Scientist: The target is phosphopantetheine adenylyltransferase from unclassified Candidatus Epulonipiscium.
Target sequence: MKIAIYPGSFDPITIGHIDIIKRASKKVDKLIVALLYNTEKSKGFFSISQRLSMLNLATNELDNVIVTSSNGLLVDLMKTVGTNIIIKGVRNIKDFEYEKDMALINNNLDTNIETFFLFASPKYSFISSTFVRELLYFNKDIDNYVPSEIVSFIKKAR
Starting binder, and the first reference: DEDEEEDEEILEALLRKARRQIKFAADNPPLAILAVGQFAKSLASKNRKVSEKLFKGLIEDIKKDFKGLSKENFEEIIKKIKKIFNDFRQ

Predicted starting complex, target first:
Amino acid sequence: MKIAIYPGSFDPITIGHIDIIKRASKKVDKLIVALLYNTEKSKGFFSISQRLSMLNLATNELDNVIVTSSNGLLVDLMKTVGTNIIIKGVRNIKDFEYEKDMALINNNLDTNIETFFLFASPKYSFISSTFVRELLYFNKDIDNYVPSEIVSFIKKAR
Amino acid sequence: DEDEEEDEEILEALLRKARRQIKFAADNPPLAILAVGQFAKSLASKNRKVSEKLFKGLIEDIKKDFKGLSKENFEEIIKKIKKIFNDFRQ
């Protein structure tokens, strides 16, 4: 059985994230989408509860995608669920440079861990949670940049 | 204590996801516990009456899907999940 983990802060999940999730889920038996955070009430644009709700809504139709959360080390979560495979999306070379460093850190903590990179589809390469948060800050429409399943949720949460 | 109204459609979608995750993760108990635990966290921001009702329903679904666990293991899992739900509501 092949299990992979896709970790992130997802503040919020974007259409770029769901693209990676859908593509990765087709390559494994189970894909764990893991919300990583420092505290239960860590500061972000959305609360941990809100981000989890959005992740659950966005992946509702993906049977082999399981949403989890953790405030501990990623490697410990991976041991708990029994996987050595990290999936990360990269939009550009700057993303890759950062994610390469994270991959090397995780491999140093456990040499069995490998990180696989998926390139963002060209049409989503400019979309990030930061971009979405910026639009929300300026009260701009976000419908085209997040999964359709969470648009109503975001508008009610403001 | 402030009551919050939730879109019934959103709540139904969240419940469907929870049930799918429980079934799909049932062969990996540590993963299933984490999946249910995160769902309890997601409910913590909802209206108190609504979130408690949904949480109770989720616990009943877990009972159905984890029939192979010993009584002690099942009770320990439920205790951990209830603690997560109560702690996150603070």
Every structure discussed here, and every gain, loss or lack of change, is a computed estimate and not a measurement. Round one makes two substitutions in the binder, Leu14Ala+Ala35Tyr. Leu14 is on helix 1 and Ala35 on helix 2. How does the pair fare?

Colleague: It is predicted to be very harmful, so the reference stays. Leu14 lies against the target's Ser53, Asn56 and Leu57, while Ala35 only grazes Ile66, Val67 and Thr68. With both changes, the model no longer settles on a reliable placement, so there are no new contacts to interpret. Alanine gives up much of leucine's greasy surface and tyrosine adds bulk, but the round can't say which matters more.

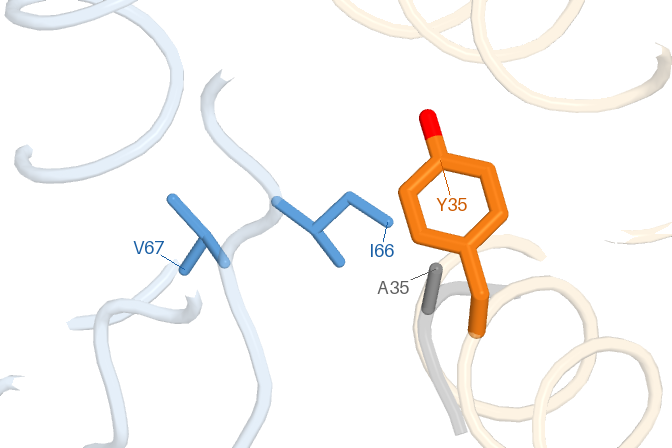
Ala35Tyr in close-up, with the old side chain gray, the new one orange, and target residues Ile66 and Val67 blue. These views use one predicted model apiece and draw its polar contacts as dashes; the text goes by what most predictions agree on, which may be fewer bonds.

Scientist: Next is Asp87Ser, on helix 4 near the binder's C-terminus. What does losing that charge do?

Colleague: It is computed to be harmless, ranking about level with the reference, which is kept. Neither Asp87 nor Ser87 holds a lasting contact with the target. Phe24 of the binder picks up a contact with the target's Asp63, but that brings no visible benefit. A position this detached from the interface probably has little say in predicted binding.

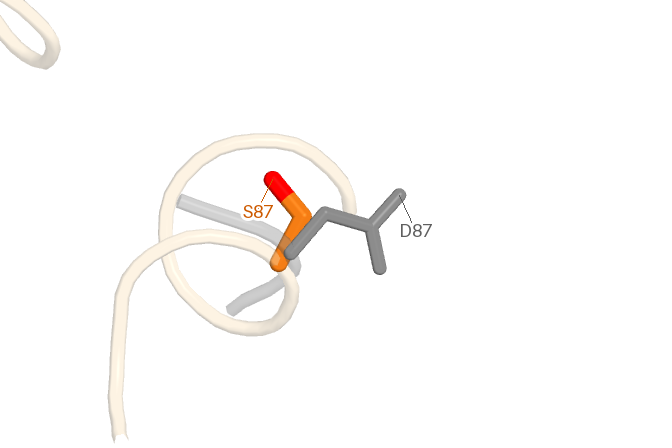
Asp87Ser, with the old binder laid onto the new pose; no target residue is close enough to be drawn.

Scientist: Round three is Lys41Phe on helix 2. Lys41 hydrogen-bonds to the target's Tyr37 and Ser69, its backbone bonds to Ser49, and it touches Leu52. Can an aromatic ring replace all that?

Colleague: Not according to the calculation, which disfavors it; the reference is unchanged. Phe41 keeps the contact with Leu52, but all the hydrogen bonds disappear. The likely reason is that a phenylalanine side chain can't hydrogen-bond to Tyr37 and Ser69 as lysine does.

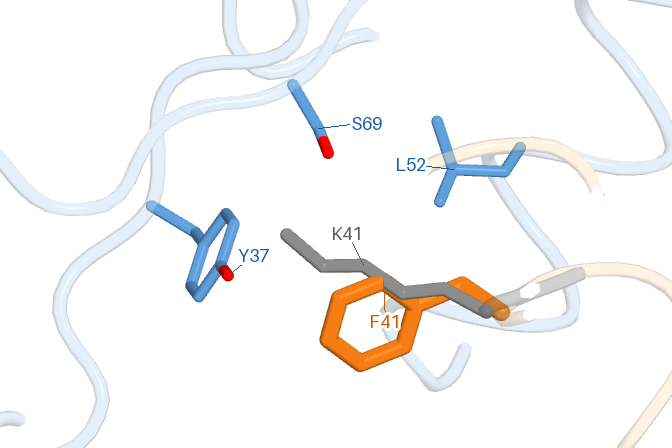
Lys41Phe in close-up, with target residues Tyr37, Leu52 and Ser69.

Scientist: Then Leu31Phe, also on helix 2. Leu31 sits against Ile32, Ile66 and Val81 of the target, a wholly greasy patch. Does a larger greasy side chain suit it?

Colleague: It ranks worse, and leucine stays in the reference. Phe31 touches the same three residues, so the local contacts don't explain the result. The differences lie elsewhere in the binder: Arg20 and Asp27 lose their salt bridges to the target's Glu61 and Lys30, and the Lys17 backbone loses its bond to Asn60. Leu34 gains Leu77 and Thr80. Perhaps the bulkier ring shifts its surroundings slightly, but that is a guess.

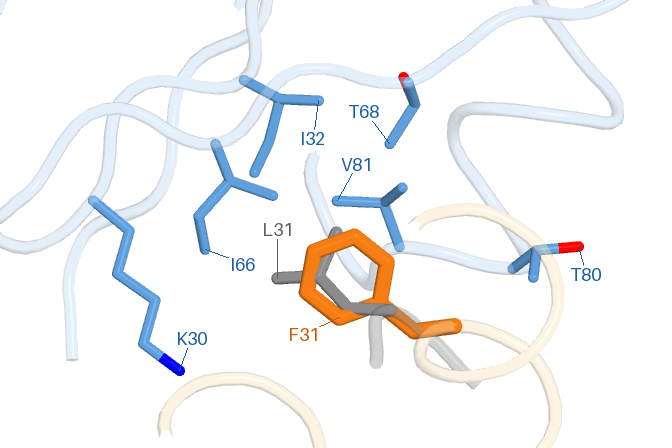
Leu31Phe in close-up, with target residues Lys30, Ile32, Ile66, Thr68, Thr80 and Val81.

Scientist: Back to position 41, now with Lys41Gln. This one is polar but uncharged.

Colleague: This substitution is favored by the calculation, and it is carried forward: the reference now has Gln41. The new side chain keeps the hydrogen bonds to Tyr37 and Ser69 and the contact with Leu52, and it also reaches Ile48. The backbone bond to Ser49 isn't seen in this model, and Ser42 loses contacts with Ser53. Set beside Phe41, the result suggests that this spot needs polarity but not a positive charge.

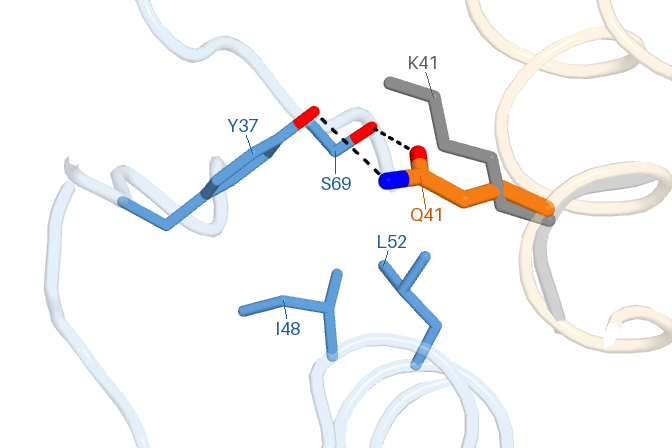
Lys41Gln in close-up, with target residues Tyr37, Ile48, Leu52 and Ser69.

Scientist: Round six is Gln38Asn on helix 2. Gln38 bonds to the target's Asn56 and to the backbone of Val67, and rests on Leu52, Val67 and Thr68. Asparagine has the same amide on a shorter side chain. Is that enough?

Colleague: It ranks far worse, so Gln38 remains. Asn38 retains both hydrogen bonds and the contact with Val67, but loses Leu52 and Thr68. The shorter side chain probably covers less of the target. A new salt bridge between the binder's Glu6 and the target's Lys156 doesn't make up for it.

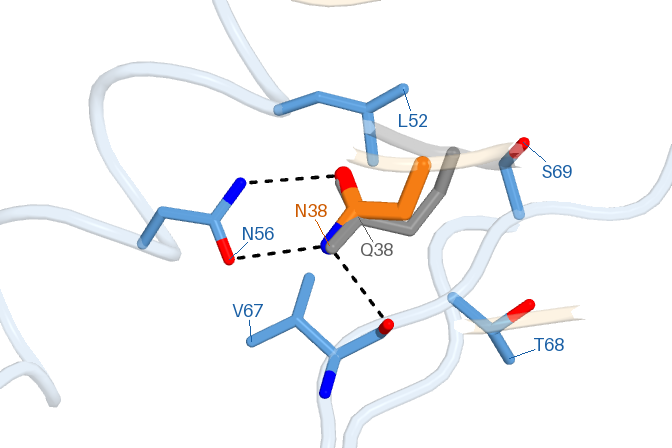
Gln38Asn in close-up, with target residues Leu52, Asn56, Val67, Thr68 and Ser69.

Scientist: Now two substitutions on helix 2, Leu34Phe+Ser42Ala. Leu34 touches Thr68 of the target; Ser42 touches Leu52, and its backbone bonds to Ser49.

Colleague: Together they are computed to be strongly unfavorable, and neither is kept. Phe34 still meets Thr68, whereas Ala42 has no lasting contact. Further away, Gln38 loses Thr68 and Asn28 loses its bond to the backbone of Val81. The blame can't be divided, because the two were changed at once.

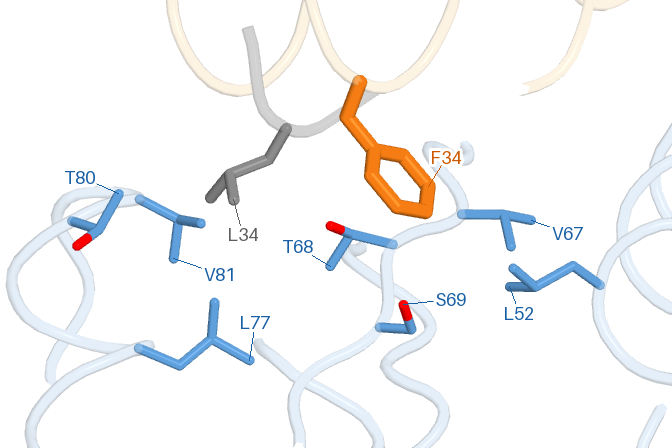
Leu34Phe in close-up, with target residues Leu52, Val67, Thr68, Ser69, Leu77, Thr80 and Val81.

Scientist: Another pair: Ser45Pro, in the loop after helix 2, and Lys63Glu on helix 3. Ser45 hydrogen-bonds to Ser49 of the target, while Lys63 touches nothing there.

Colleague: The pair is superior by the score, and both substitutions join the reference. Pro45 gives up the hydrogen bond but rests against Ser49. Glu63 is as remote from the target as Lys63 was. The Glu6 salt bridge to Lys156 also appears. Proline may stiffen the loop, though the gain can't be assigned to either change alone.

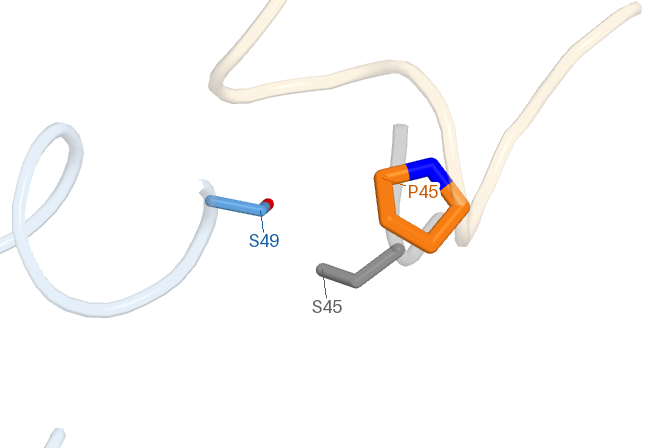
Ser45Pro in close-up, with target residue Ser49.

Scientist: With that new background, Gln38Asn is tried again. Does the changed loop alter the verdict?

Colleague: No, it is again predicted to be very harmful, and the reference keeps Gln38. Asn38 holds its bonds to Asn56 and the Val67 backbone, and this time it also touches Thr68. Leu52 is still lost. As before, the shorter reach is the plausible cause.

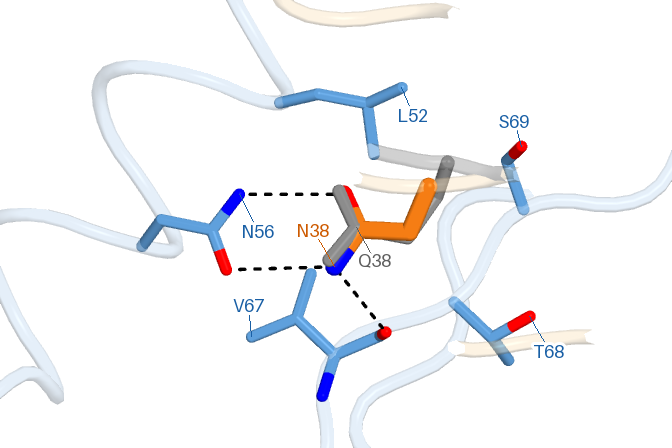
Gln38Asn in the newer reference, with target residues Leu52, Asn56, Val67, Thr68 and Ser69.

Scientist: Round ten combines Arg20Gln on helix 1 with Leu31Phe on helix 2. Arg20 now bonds to Asn60 and forms a salt bridge with the target's Asp63.

Colleague: The combination ranks far worse and is dropped. Gln20 bonds to the backbone of Leu62 and Asp63, but an uncharged side chain can't form the salt bridge. Phe31 again touches the same three residues as leucine. Leu31Phe ranked worse alone in an earlier background, so it may contribute here, but Arg20Gln has no test of its own.

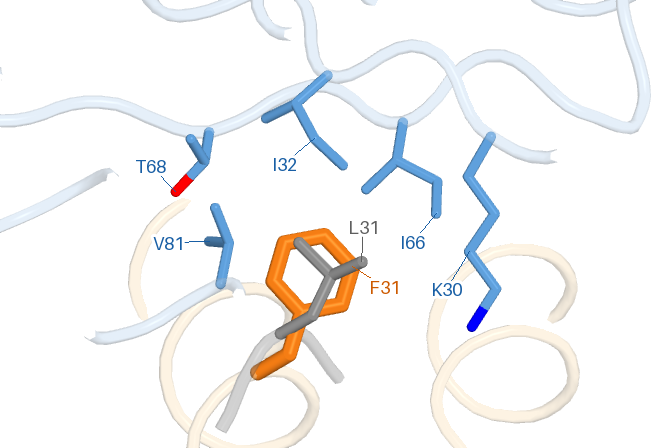
Leu31Phe in close-up, with target residues Lys30, Ile32, Ile66, Thr68 and Val81.

Scientist: Next, Gln21Val on helix 1. Gln21 lies on Ile66 and Val67 and bonds to the backbone of Val67. Would a greasy side chain do better beside those two?

Colleague: Much worse, by the calculation, and Gln21 stays. Val21 keeps Ile66 but loses both the contact and the hydrogen bond with Val67. Valine's side chain can't hydrogen-bond, which probably costs more than its greasiness returns.

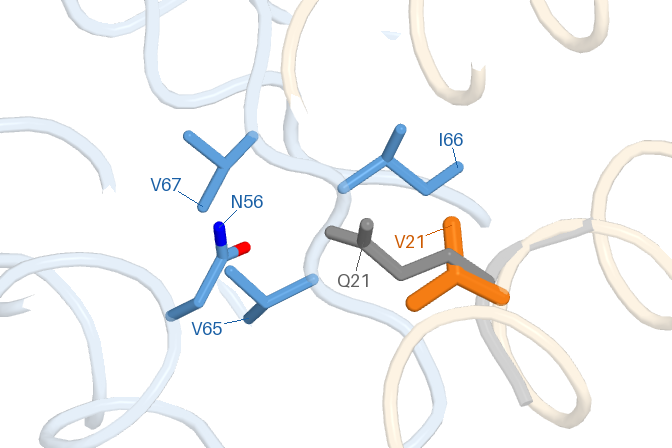
Gln21Val in close-up, with target residues Asn56, Val65, Ile66 and Val67.

Scientist: Then Lys46Phe, in the loop beside Pro45. Lys46 has no lasting contact with the target.

Colleague: This one is predicted to be helpful, and Phe46 enters the reference. It comes to rest against Phe153 of the target, where an aromatic, greasy side chain is a natural partner. Nearby, Pro45 gains a contact with Gln50, while Ser42 exchanges its backbone bond to Ser49 for a contact with Ser53.

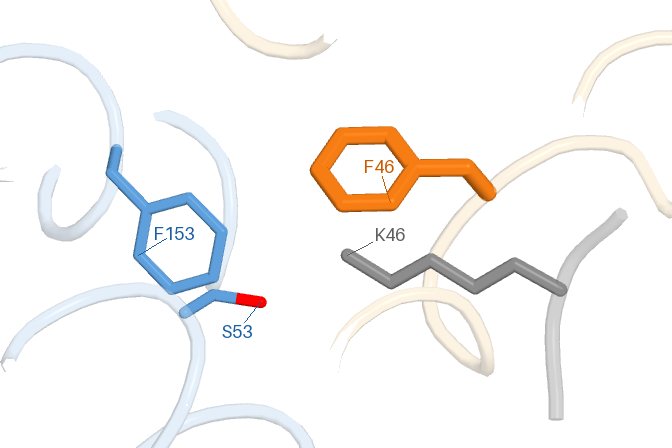
Lys46Phe in close-up, with target residues Ser53 and Phe153.

Scientist: Round thirteen is Lys17Arg+Ala44Glu. Lys17, on helix 1, touches Asn56, Thr59 and Asn60, and bonds to Thr59 and to the backbone of Thr59, Leu62 and Val65. Ala44, on helix 2, merely skims Ser49.

Colleague: The pair is neutral by the score, so the reference stands. Arg17 keeps the positive charge and most of the contacts, exchanging the Leu62 backbone bond for one to Asn56. Glu44 makes no more of Ser49 than alanine did. Asp3, Ile10 and Leu14 each lose a contact, with no clear effect on the ranking.

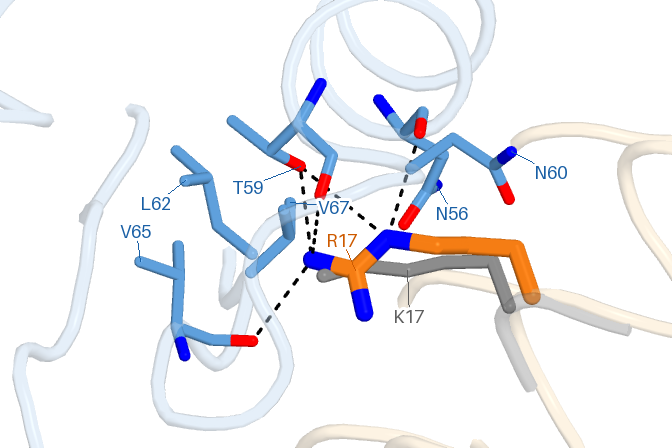
Lys17Arg in close-up, with target residues Asn56, Thr59, Asn60, Leu62, Val65 and Val67.

Scientist: Lys17Arg returns, now as Lys17Arg+Gln38Asn.

Colleague: That pair is inferior by the score, and the reference doesn't move. Arg17 behaves as it did in the previous round. Asn38 keeps its hydrogen bonds but once more loses Leu52, and Thr68 with it. Since Gln38Asn is harmful alone in earlier backgrounds, it is the likelier culprit, though this round doesn't prove it.

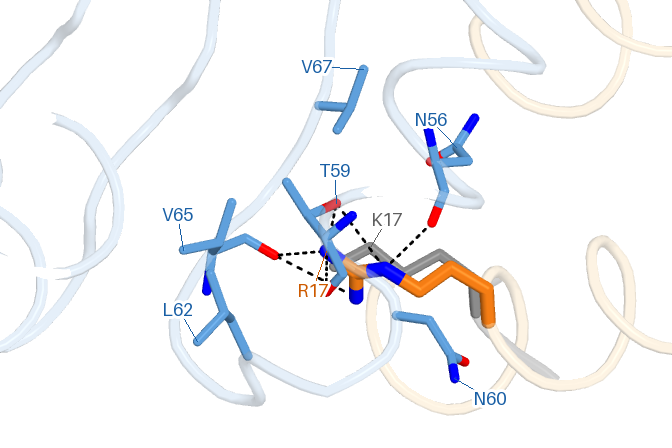
Lys17Arg, from the pair with Gln38Asn, with target residues Asn56, Thr59, Asn60, Leu62, Val65 and Val67.

Scientist: Position 21 again, with Gln21Phe. Perhaps valine was simply too small?

Colleague: Size doesn't rescue it: Gln21Phe is computed to be highly unfavorable, and glutamine is retained. Phe21 still covers Ile66, but the bond to the Val67 backbone is gone, as it was with valine. The shared loss points to the missing polar group.

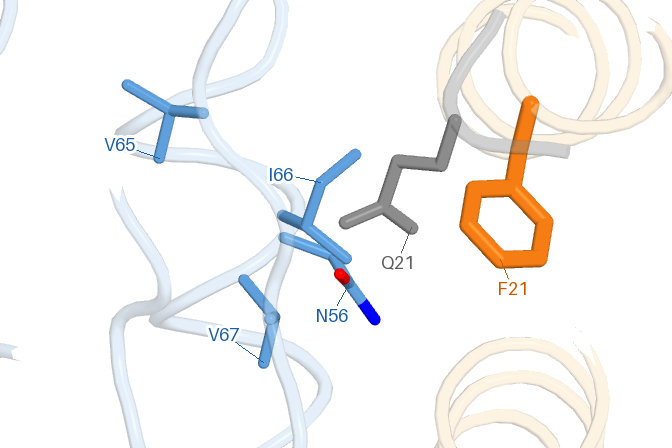
Gln21Phe in close-up, with target residues Asn56, Val65, Ile66 and Val67.

Scientist: And Lys17Arg+Gln21Val?

Colleague: It ranks far worse, leaving the reference as it was. Arg17 keeps its hydrogen bonds but loses the contact with Asn56. Val21 again touches Ile66 without bonding to Val67. That matches Gln21Val alone, so arginine offers no sign of a rescue.

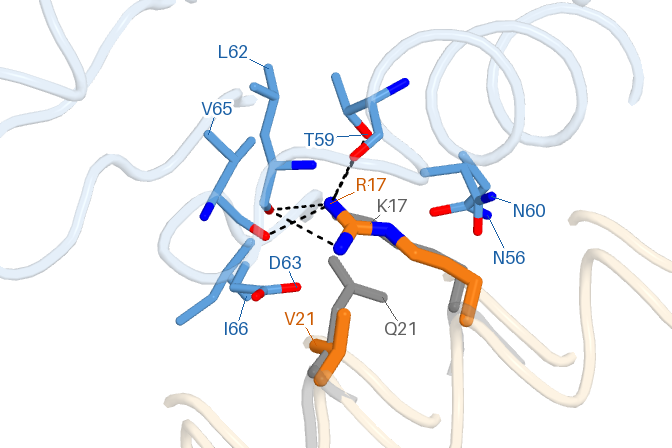
Lys17Arg+Gln21Val in close-up, with target residues Asn56, Thr59, Asn60, Leu62, Asp63, Val65 and Ile66.

Scientist: Which design is the overall best, then?

Colleague: The current reference, which carries Lys41Gln, Ser45Pro, Lys46Phe and Lys63Glu. It is predicted to be far better than the starting binder.
Best design: DEDEEEDEEILEALLRKARRQIKFAADNPPLAILAVGQFAQSLAPFNRKVSEKLFKGLIEDIEKDFKGLSKENFEEIIKKIKKIFNDFRQ

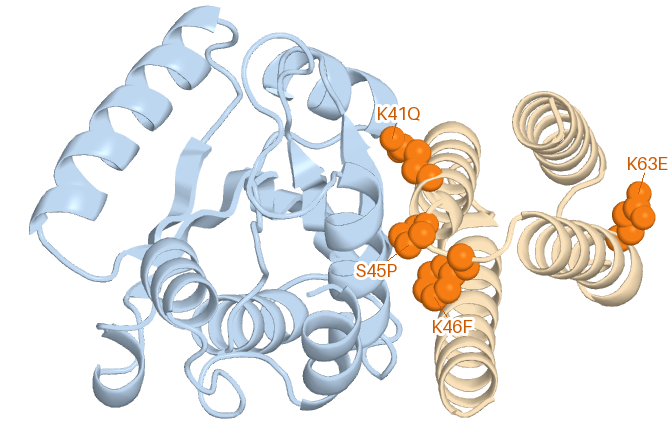
The whole complex, target pale blue and binder pale orange, with side chains that differ from the start as orange spheres.

Scientist: What does this target want from a binder?

Colleague: The predictions favor two helices that combine greasy contacts with well-placed polar groups. On helix 1, position 21 wants a side chain that can bond to the Val67 backbone; valine and phenylalanine both fail there. Position 17 seems to tolerate lysine or arginine, although arginine was never tried alone. On helix 2, position 38 favors glutamine's full length, since asparagine loses Leu52 every time. Position 41 favors neutral, polar glutamine over lysine, and phenylalanine ranks below lysine. Position 31 prefers leucine to phenylalanine against Ile32, Ile66 and Val81.

In the loop, an aromatic side chain at 46 suits Phe153. Proline at 45 is promising, but was only tested with Lys63Glu. The predictions also advise caution about trimming Leu14 or Ser42, enlarging Ala35 or Leu34, or removing Arg20's charge, though those changes were only seen in combinations. Asp87, far from the target, looks free to vary.